# Side-chain changes in a minibinder for PilT

Target, the bacterial twitching motility protein PilT (possibly a single domain of it): MLLLDTHVLVWLDEGSHRLGANALQAIIESLPAGQLGVATISFWEIAMLIEKNRLTMQTALDVWRSDLLQAGLVEFPLQGTTALRAGQLQMFHGDPADRIIVATAIENGATLVTADEKILSWVPLQQKIDARL

Starting binder, 92 residues: QSKFPIVIFIPKELGGSTKDIEGPEVDLDDFDIDDEDISDDEIVDEIARIFLEAYEEKTGIEYTDDLYNYVFKRAKMQYKIAKEAKEEEEEQ

Folding the sequences together gives this model.
Amino acid sequence: MLLLDTHVLVWLDEGSHRLGANALQAIIESLPAGQLGVATISFWEIAMLIEKNRLTMQTALDVWRSDLLQAGLVEFPLQGTTALRAGQLQMFHGDPADRIIVATAIENGATLVTADEKILSWVPLQQKIDARL
Amino acid sequence: QSKFPIVIFIPKELGGSTKDIEGPEVDLDDFDIDDEDISDDEIVDEIARIFLEAYEEKTGIEYTDDLYNYVFKRAKMQYKIAKEAKEEEEEQ
Repeated sequence: MLLLDTHVLVWLDEGSHRLGANALQAIIESLPAGQLGVATISFWEIAMLIEKNRLTMQTALDVWRSDLLQAGLVEFPLQGTTALRAGQLQMFHGDPADRIIVATAIENGATLVTADEKILSWVPLQQKIDARL
Repeated sequence: QSKFPIVIFIPKELGGSTKDIEGPEVDLDDFDIDDEDISDDEIVDEIARIFLEAYEEKTGIEYTDDLYNYVFKRAKMQYKIAKEAKEEEEEQ
């Protein structure tokens, strides 16, 4: 089970060269088995980026989300247990959305695919893939 | 050989069977993805029909529009990712 962080989901959708070959191979292997997912909070982040004119999307966000799920992506809901774990992460200096995504990965035993150095350098998260490689 | 396989599992609620009736593993290298006269959706349609024909052969049941749409959408995303991975490999 892979969990994509928000920017990796956007990179995948855009075909960005920032997404490395090792990460792409892991995504290819996970998608057919229903083992590729995204946290609900990532759609909130994308909505905020669009609102702030930091991201442009050709498709309405709700249609885009629906299309991703129909294509086989799994969405992990934000539950109260996830929120509590996110608030209690020790020595992690990520913003609230990063904390929720990390907590989602831990709670579900998922491997987090990310390029965020704060996440990649945080030792308590063992299951992670550097999205740039 | 090991390329960028496209594999689709058909769920039971859409007419899949307990016998794991899956089409053959589709290899992207068998398609001319660089041909400007052939759209990506035309290639994805061809891929989807390979799986749907295998489904009909195994089950004896004609596929529905709903099953076609399911297979097409999953094939399209897998094709997109496989194409990106092939392009990334070729840049190295």

All structures and binding outcomes described here come from computation, and none has been measured.

The target site is mostly helical. Its nonpolar residues include Leu12, Ala21, Leu24, Ile27, Ile28, Leu31, Pro32 and Ala71, accompanied by Asp13, Gln70 and a loop carrying Gly15, Ser16 and His17. The binder lays its second helix along this surface, from Lys73 to Glu88, and adds Phe9 from a loop. Each variant is compared with the working design, the best so far, which is initially the starting binder.

## Met77 to Arg

Would the Met77 to Arg variant bind more weakly than the working design, or more strongly?

Prediction: Far more weakly, most likely. The binder's Met77 rests against target Leu31, Ala71 and Leu73, and with arginine no reliable complex emerges. These nonpolar neighbours probably cannot compensate for stripping water from a charged group. Met77 stays.

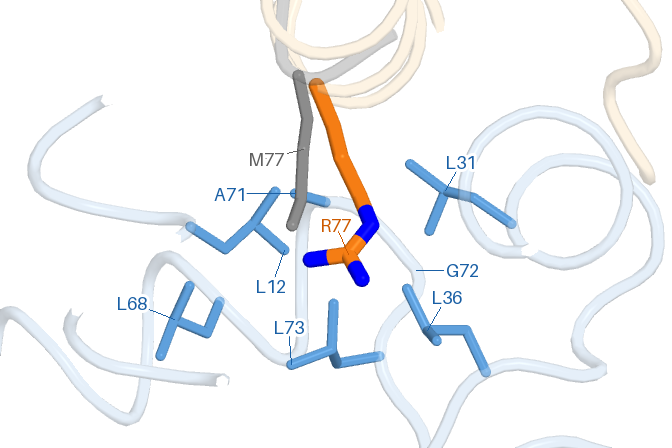
Met77 to Arg, overlaid on the earlier pose, with the old side chain gray, the new one orange and target residues, including Leu31, Ala71 and Leu73, blue. These views use one predicted model apiece and draw its polar contacts as dashes; the text goes by what most predictions agree on, which may be fewer bonds.

## Gln78 to Pro and Ile81 to Val

Could Gln78 to Pro with Ile81 to Val give the binder a tighter hold?

Prediction: No, a much looser hold. Gln78 contacts target Leu31 and Pro32, while Ile81 meets Leu12, Ile27 and Ile28. The variant has no dependable pose and is dropped. Proline may distort the helix and the shorter valine may leave a gap, but this pair cannot separate the effects.

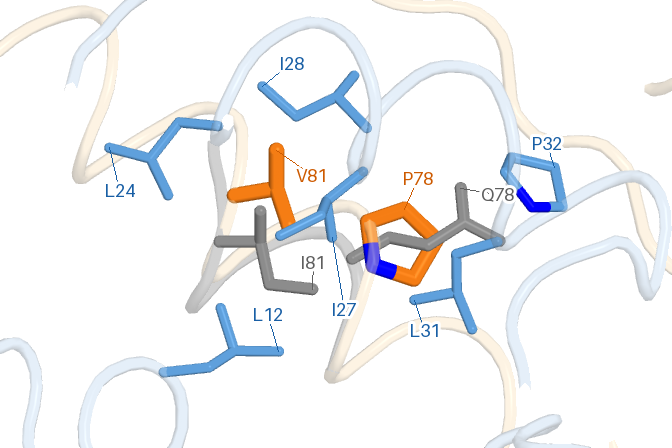
Gln78 to Pro and Ile81 to Val, overlaid on the earlier pose, beside target Leu12, Ile27, Ile28, Leu31 and Pro32.

## Gln78 to Pro

Does Gln78 to Pro alone leave binding intact?

Prediction: No, it severely impairs binding. Even with Ile81 present, replacing the glutamine beside target Leu31 and Pro32 leaves the binder's placement uncertain. Proline lacks the backbone NH needed for helical hydrogen bonding, so it plausibly disturbs the binding helix. Gln78 stays.

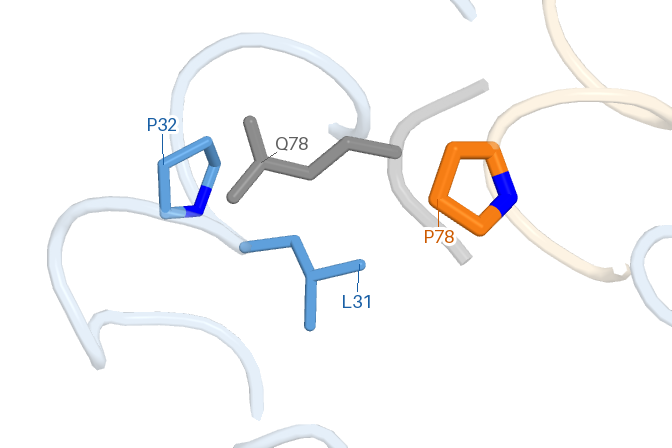
Gln78 to Pro beside target Leu31 and Pro32.

## Ile81 to Tyr

A quick check on Ile81 to Tyr: gain, loss, or wash?

Prediction: A large loss. Isoleucine fits among target Leu12, Ile27 and Ile28, whereas tyrosine yields no convincing bound arrangement. Its rigid ring and polar hydroxyl are probably too much for this aliphatic patch to accommodate. Ile81 stays.

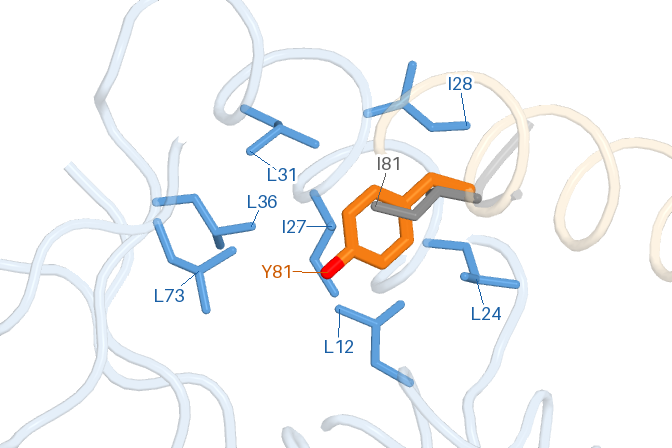
Ile81 to Tyr, overlaid on the earlier pose, among target Leu12, Leu24, Ile27 and Ile28.

## Gln78 to Thr and Glu84 to Ile

Is Gln78 to Thr with Glu84 to Ile favourable or unfavourable for binding?

Prediction: Neither; it looks neutral. Thr78 touches target Ile28 in place of Leu31 and Pro32. Ile84 keeps glutamate's contact with target Gly15 and adds Leu24. The changes may each matter little, or they may cancel. Neither is carried forward.

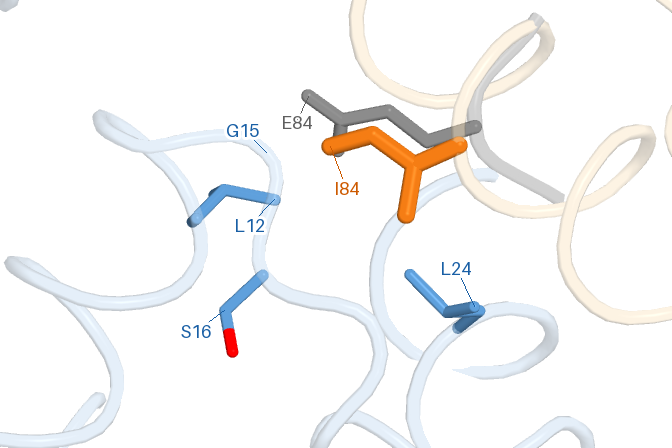
Glu84 to Ile near target Gly15 and Leu24.

## Lys73 to Leu and Ile81 to Thr

What's the verdict on Lys73 to Leu with Ile81 to Thr?

Prediction: Unfavourable, with far weaker binding. No trustworthy pose remains. Leucine cannot reproduce Lys73's hydrogen bond to target Gln70, and threonine puts a smaller, polar group where Ile81 meets target Leu12, Ile27 and Ile28. Either could be responsible, and both are discarded.

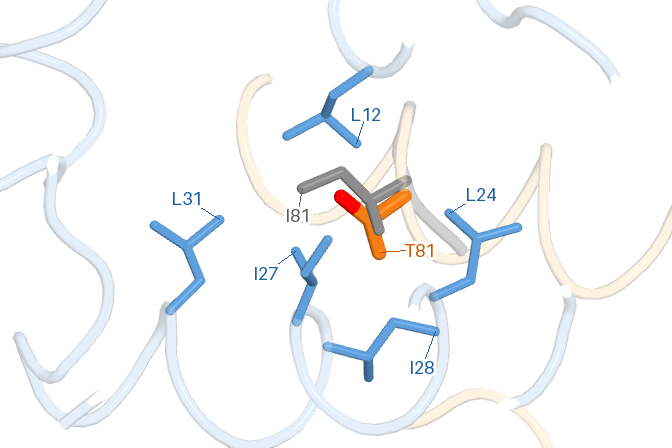
Ile81 to Thr, overlaid on the earlier pose, among target Leu12, Ile27 and Ile28.

## Glu84 to Leu

Would the Glu84 to Leu variant bind more weakly than the working design, or more strongly?

Prediction: More strongly, most likely. Leucine still lies against target Gly15 and also reaches Leu24, while the binder's Glu87 gains contact with target His17. Covering Leu24 with a hydrocarbon side chain probably suits this surface better than holding a carboxylate nearby. Leu84 joins the working design.

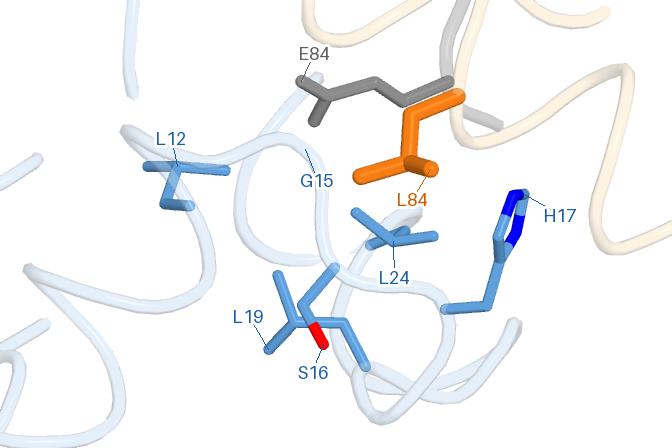
Glu84 to Leu near target Gly15, His17 and Leu24.

## Met77 to Val and Glu87 to Val

Could Met77 to Val with Glu87 to Val tighten the hold on the target?

Prediction: No, the hold is far looser. In the working design Met77 touches target Leu31 and Ala71, and Glu87 touches His17; the variant cannot be placed with confidence. Valine may be too short at either position, and its branching next to the backbone suits helices poorly. Neither change can be singled out, and neither is kept.

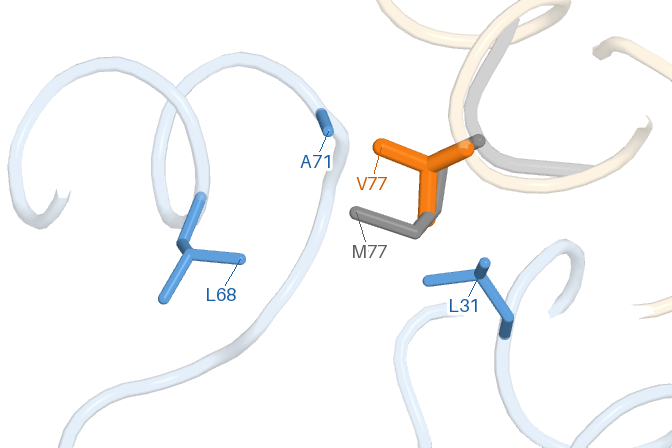
Met77 to Val near target Leu31, Leu68 and Ala71.

## Leu84 to Phe and Glu88 to Ala

Does Leu84 to Phe with Glu88 to Ala leave binding intact?

Prediction: Yes, essentially untouched. Phe84 adds target Ser16 and Leu19 to leucine's partners, Gly15 and Leu24. However, Ala88 gives up glutamate's contacts with target Gly20 and Ala21, and the binder's Glu87 leaves target His17. The gains and losses may balance. The working design is unchanged.

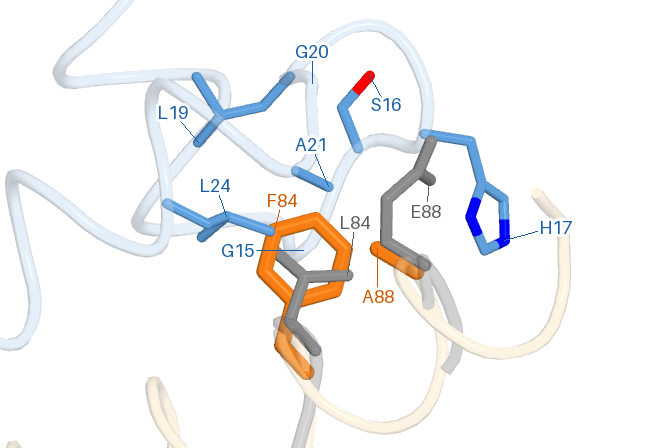
Leu84 to Phe and Glu88 to Ala near target Gly15, Ser16, Leu19, Gly20, Ala21 and Leu24.

## Lys80 to His and Glu88 to Thr

Is Lys80 to His with Glu88 to Thr a gain, a loss, or a wash?

Prediction: A gain. Lys80's salt bridge to target Asp13 and hydrogen bond to that residue's backbone give way to a hydrogen bond from His80 to the target's Leu12 backbone. Position 88 shifts from target Gly20 and Ala21 to Leu24, which may suit threonine's methyl group. The binder's Glu87 and Glu91 also form hydrogen bonds to target His17. This variant alone cannot apportion the credit, and both changes are carried forward.

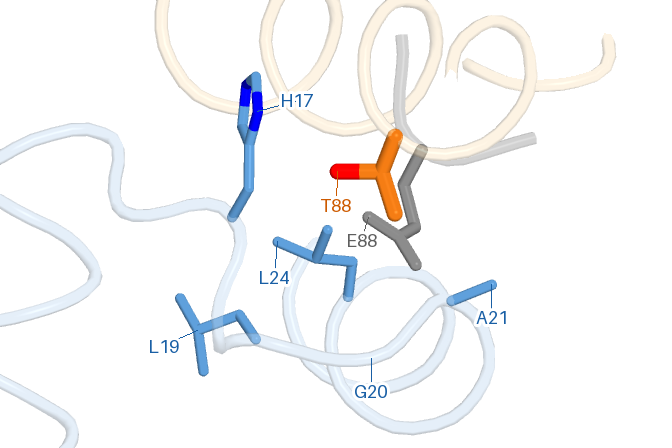
Glu88 to Thr near target His17, Gly20, Ala21 and Leu24.

## His80 to Lys

Is His80 to Lys favourable or unfavourable for binding?

Prediction: Neither; it appears neutral. Lysine trades the hydrogen bond to the target's Leu12 backbone for its former interactions with Asp13, salt bridge included. Since either residue serves at position 80, the preceding gain probably comes from Thr88. His80 remains.

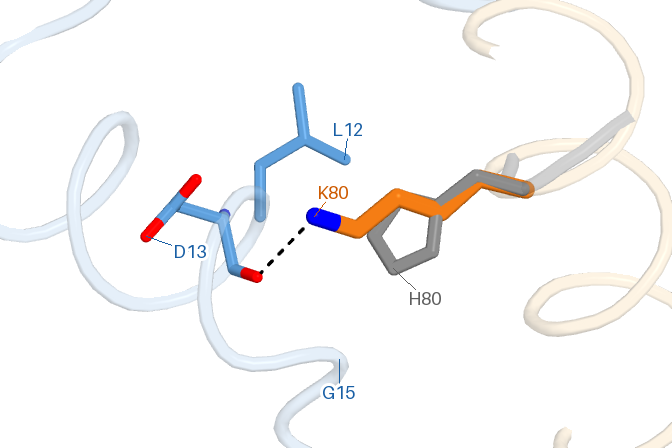
His80 to Lys beside target Leu12, Asp13 and Gly15.

## Arg74 to Gly

What's the verdict on Arg74 to Gly?

Prediction: Unfavourable, with much weaker binding. Arg74 leans on target Ala71, and the glycine variant has no well-defined pose. Glycine removes the side chain and makes the backbone more flexible, so lost packing and a less stable helix may both contribute. Arg74 stays.

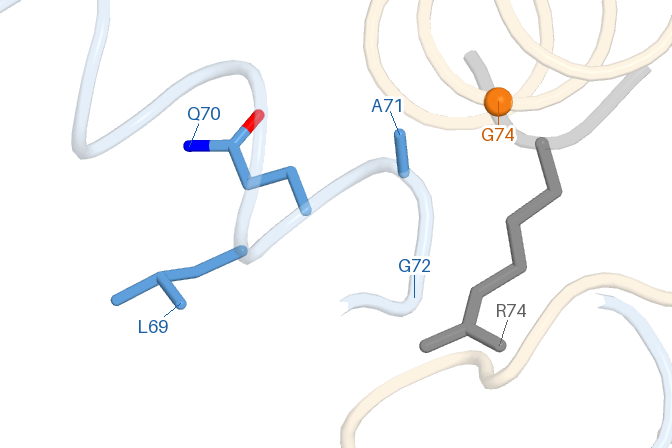
Arg74 to Gly near target Gln70, Ala71 and Gly72.

## Phe72 to Trp and Leu84 to Phe

Would Phe72 to Trp with Leu84 to Phe make binding weaker or stronger?

Prediction: Weaker, most likely. Neither ring at binder position 72 makes lasting contact with the target. Phe84 adds target Ser16 to Gly15 and Leu24, but the binder's Ile81 loses target Ile27, and Glu87 and Glu91 lose their hydrogen bonds to target His17. Either larger ring might shift the helix. Phe84 also appears in an earlier neutral pair, so it cannot simply take the blame. Both changes are dropped.

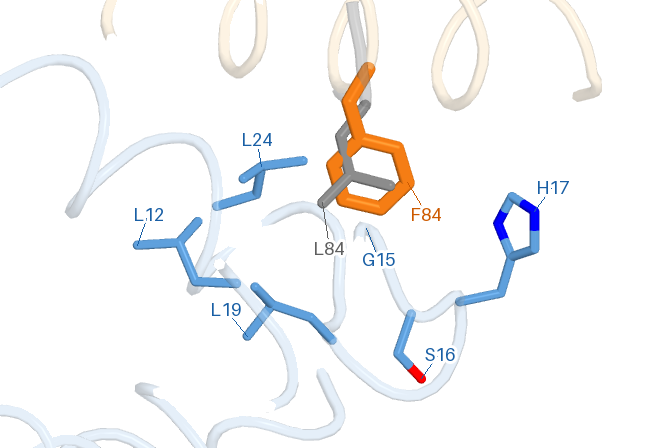
Leu84 to Phe near target Gly15, Ser16, His17 and Leu24.

## Pro5 to Ile

Could Pro5 to Ile give the binder a tighter hold?

Prediction: No, a looser hold. Neither residue at this loop position steadily touches the target. Yet the binder's Phe4, Phe9 and Ala85 lose target Ile28, Pro32 and Leu24 respectively, while Val7 picks up Pro32. Proline's rigidity may hold the loop in a shape that positions its neighbours. Pro5 stays.

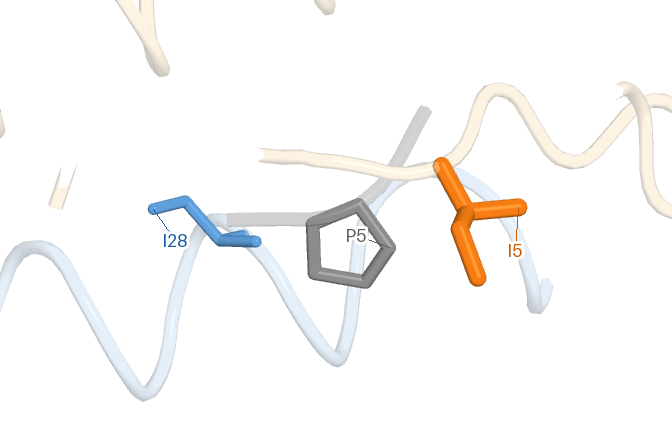
Pro5 to Ile, shown with target Ile28.

## Lys3 to Thr and Thr88 to Glu

Does Lys3 to Thr with Thr88 to Glu leave binding intact?

Prediction: No, it impairs binding. Binder position 3 only grazes target Gln25 either way. Glu88 touches target Ala21 instead of Leu24, and the hydrogen bonds from Glu87 and Glu91 to target His17 disappear. Position 88 is the likelier cause, although it is not tested alone. Neither change is kept.

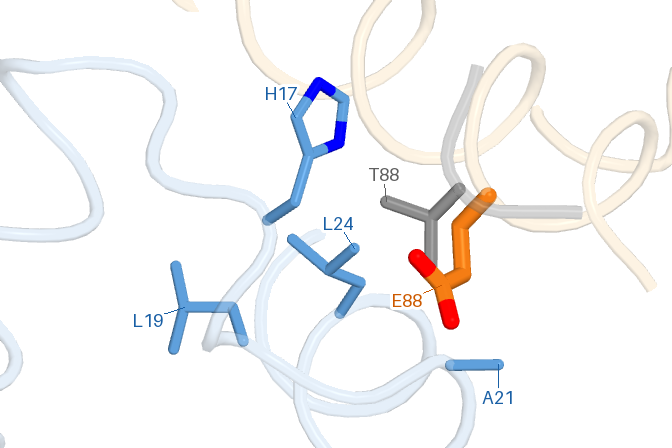
Thr88 to Glu near target His17, Ala21 and Leu24.

## Met77 to Leu

A quick check on Met77 to Leu: gain, loss, or wash?

Prediction: A wash. Leucine meets target Leu31 and Ala71 just as methionine does. Taken with the arginine variant and the valine pair, this suggests that the position needs a nonpolar side chain with enough reach, with or without sulfur. Met77 remains.

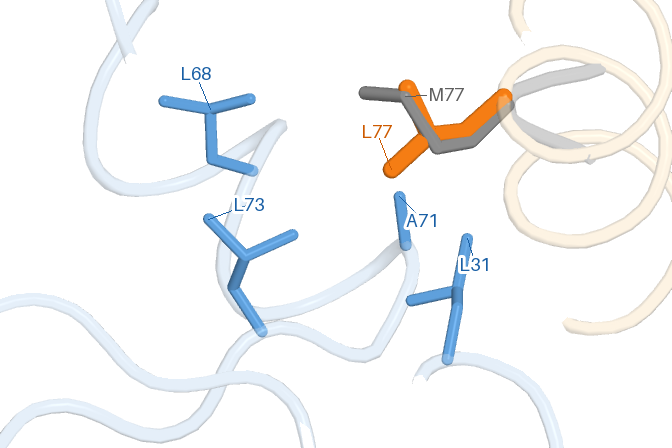
Met77 to Leu near target Leu31 and Ala71.

## Ala82 to Met

Is Ala82 to Met favourable or unfavourable for binding?

Prediction: Unfavourable. Both side chains merely brush target Ile28 from the binding helix, so the contacts do not explain the result. Ala82 stays.

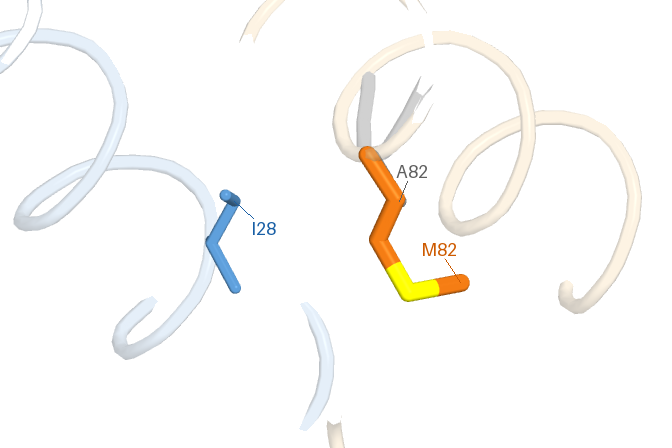
Ala82 to Met beside target Ile28.

## Phe9 to Val and Glu91 to Gln

What's the verdict on Phe9 to Val with Glu91 to Gln?

Prediction: Neutral, with binding about the same. Val9 scarcely reaches target Pro32, where phenylalanine rests, and Gln91 stays against target His17 without glutamate's hydrogen bond. Those interactions appear dispensable here, but the working design keeps Phe9 and Glu91.

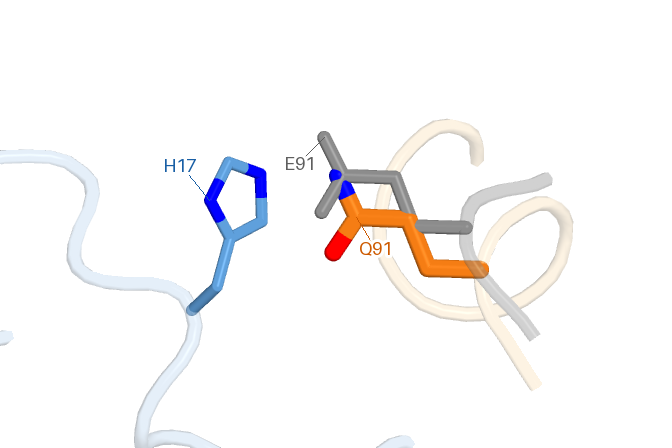
Glu91 to Gln beside target His17.

## Thr88 to Val

Would the Thr88 to Val variant bind more weakly than the working design, or more strongly?

Prediction: More strongly, most likely. Valine retains target Leu24 and adds His17, Gly20 and Ala21, while the backbone of the binder's Lys3 gains a hydrogen bond to target Gln25. Valine is shaped like threonine, with a methyl replacing the hydroxyl, so better nonpolar packing is the probable reason. Val88 is kept.

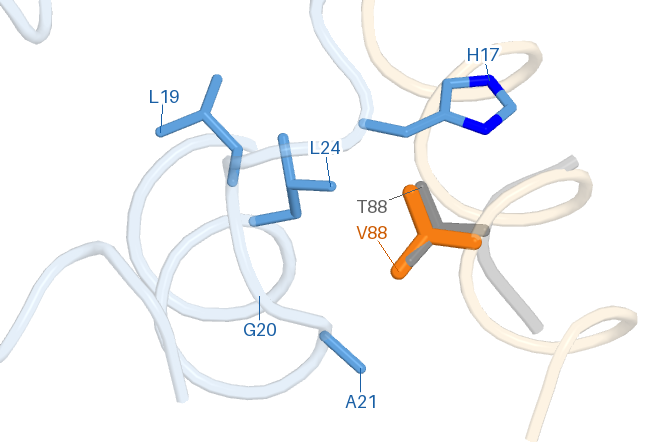
Thr88 to Val among target His17, Gly20, Ala21 and Leu24.

## The resulting design

The best design overall: QSKFPIVIFIPKELGGSTKDIEGPEVDLDDFDIDDEDISDDEIVDEIARIFLEAYEEKTGIEYTDDLYNYVFKRAKMQYHIAKLAKEVEEEQ

It carries Lys80 to His, Glu84 to Leu and Glu88 to Val. It is predicted to bind far better than the start, with a confidently modelled interface.

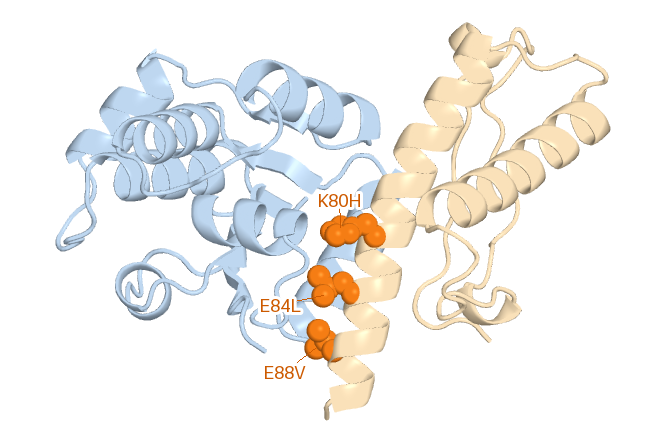
The final complex, with the target pale blue, the binder pale orange and side chains that differ from the start as orange spheres.

## What this target wants from a binder

The predictions favour an unbroken helix with a nonpolar face. Binder position 77 takes methionine or leucine against target Leu31 and Ala71. Position 81 does best with isoleucine against target Leu12, Ile27 and Ile28, although its smaller replacements are tested only in pairs. The predicted gains come around target Leu24, with leucine at binder position 84 and compact, nonpolar valine at 88 replacing glutamates.

Some polar positions allow more latitude: histidine and lysine both serve at 80, and threonine at 78 and glutamine at 91 appear in neutral pairs. The favoured design retains Lys73 against target Gln70, Arg74 against target Ala71, and Glu87 and Glu91 against target His17.

The predictions argue against arginine at 77, tyrosine at 81, methionine at 82, and the helix breakers glycine at 74 and proline at 78. They also favour keeping Pro5 in the binder's loop, where it seems to support the interface without steadily touching the target.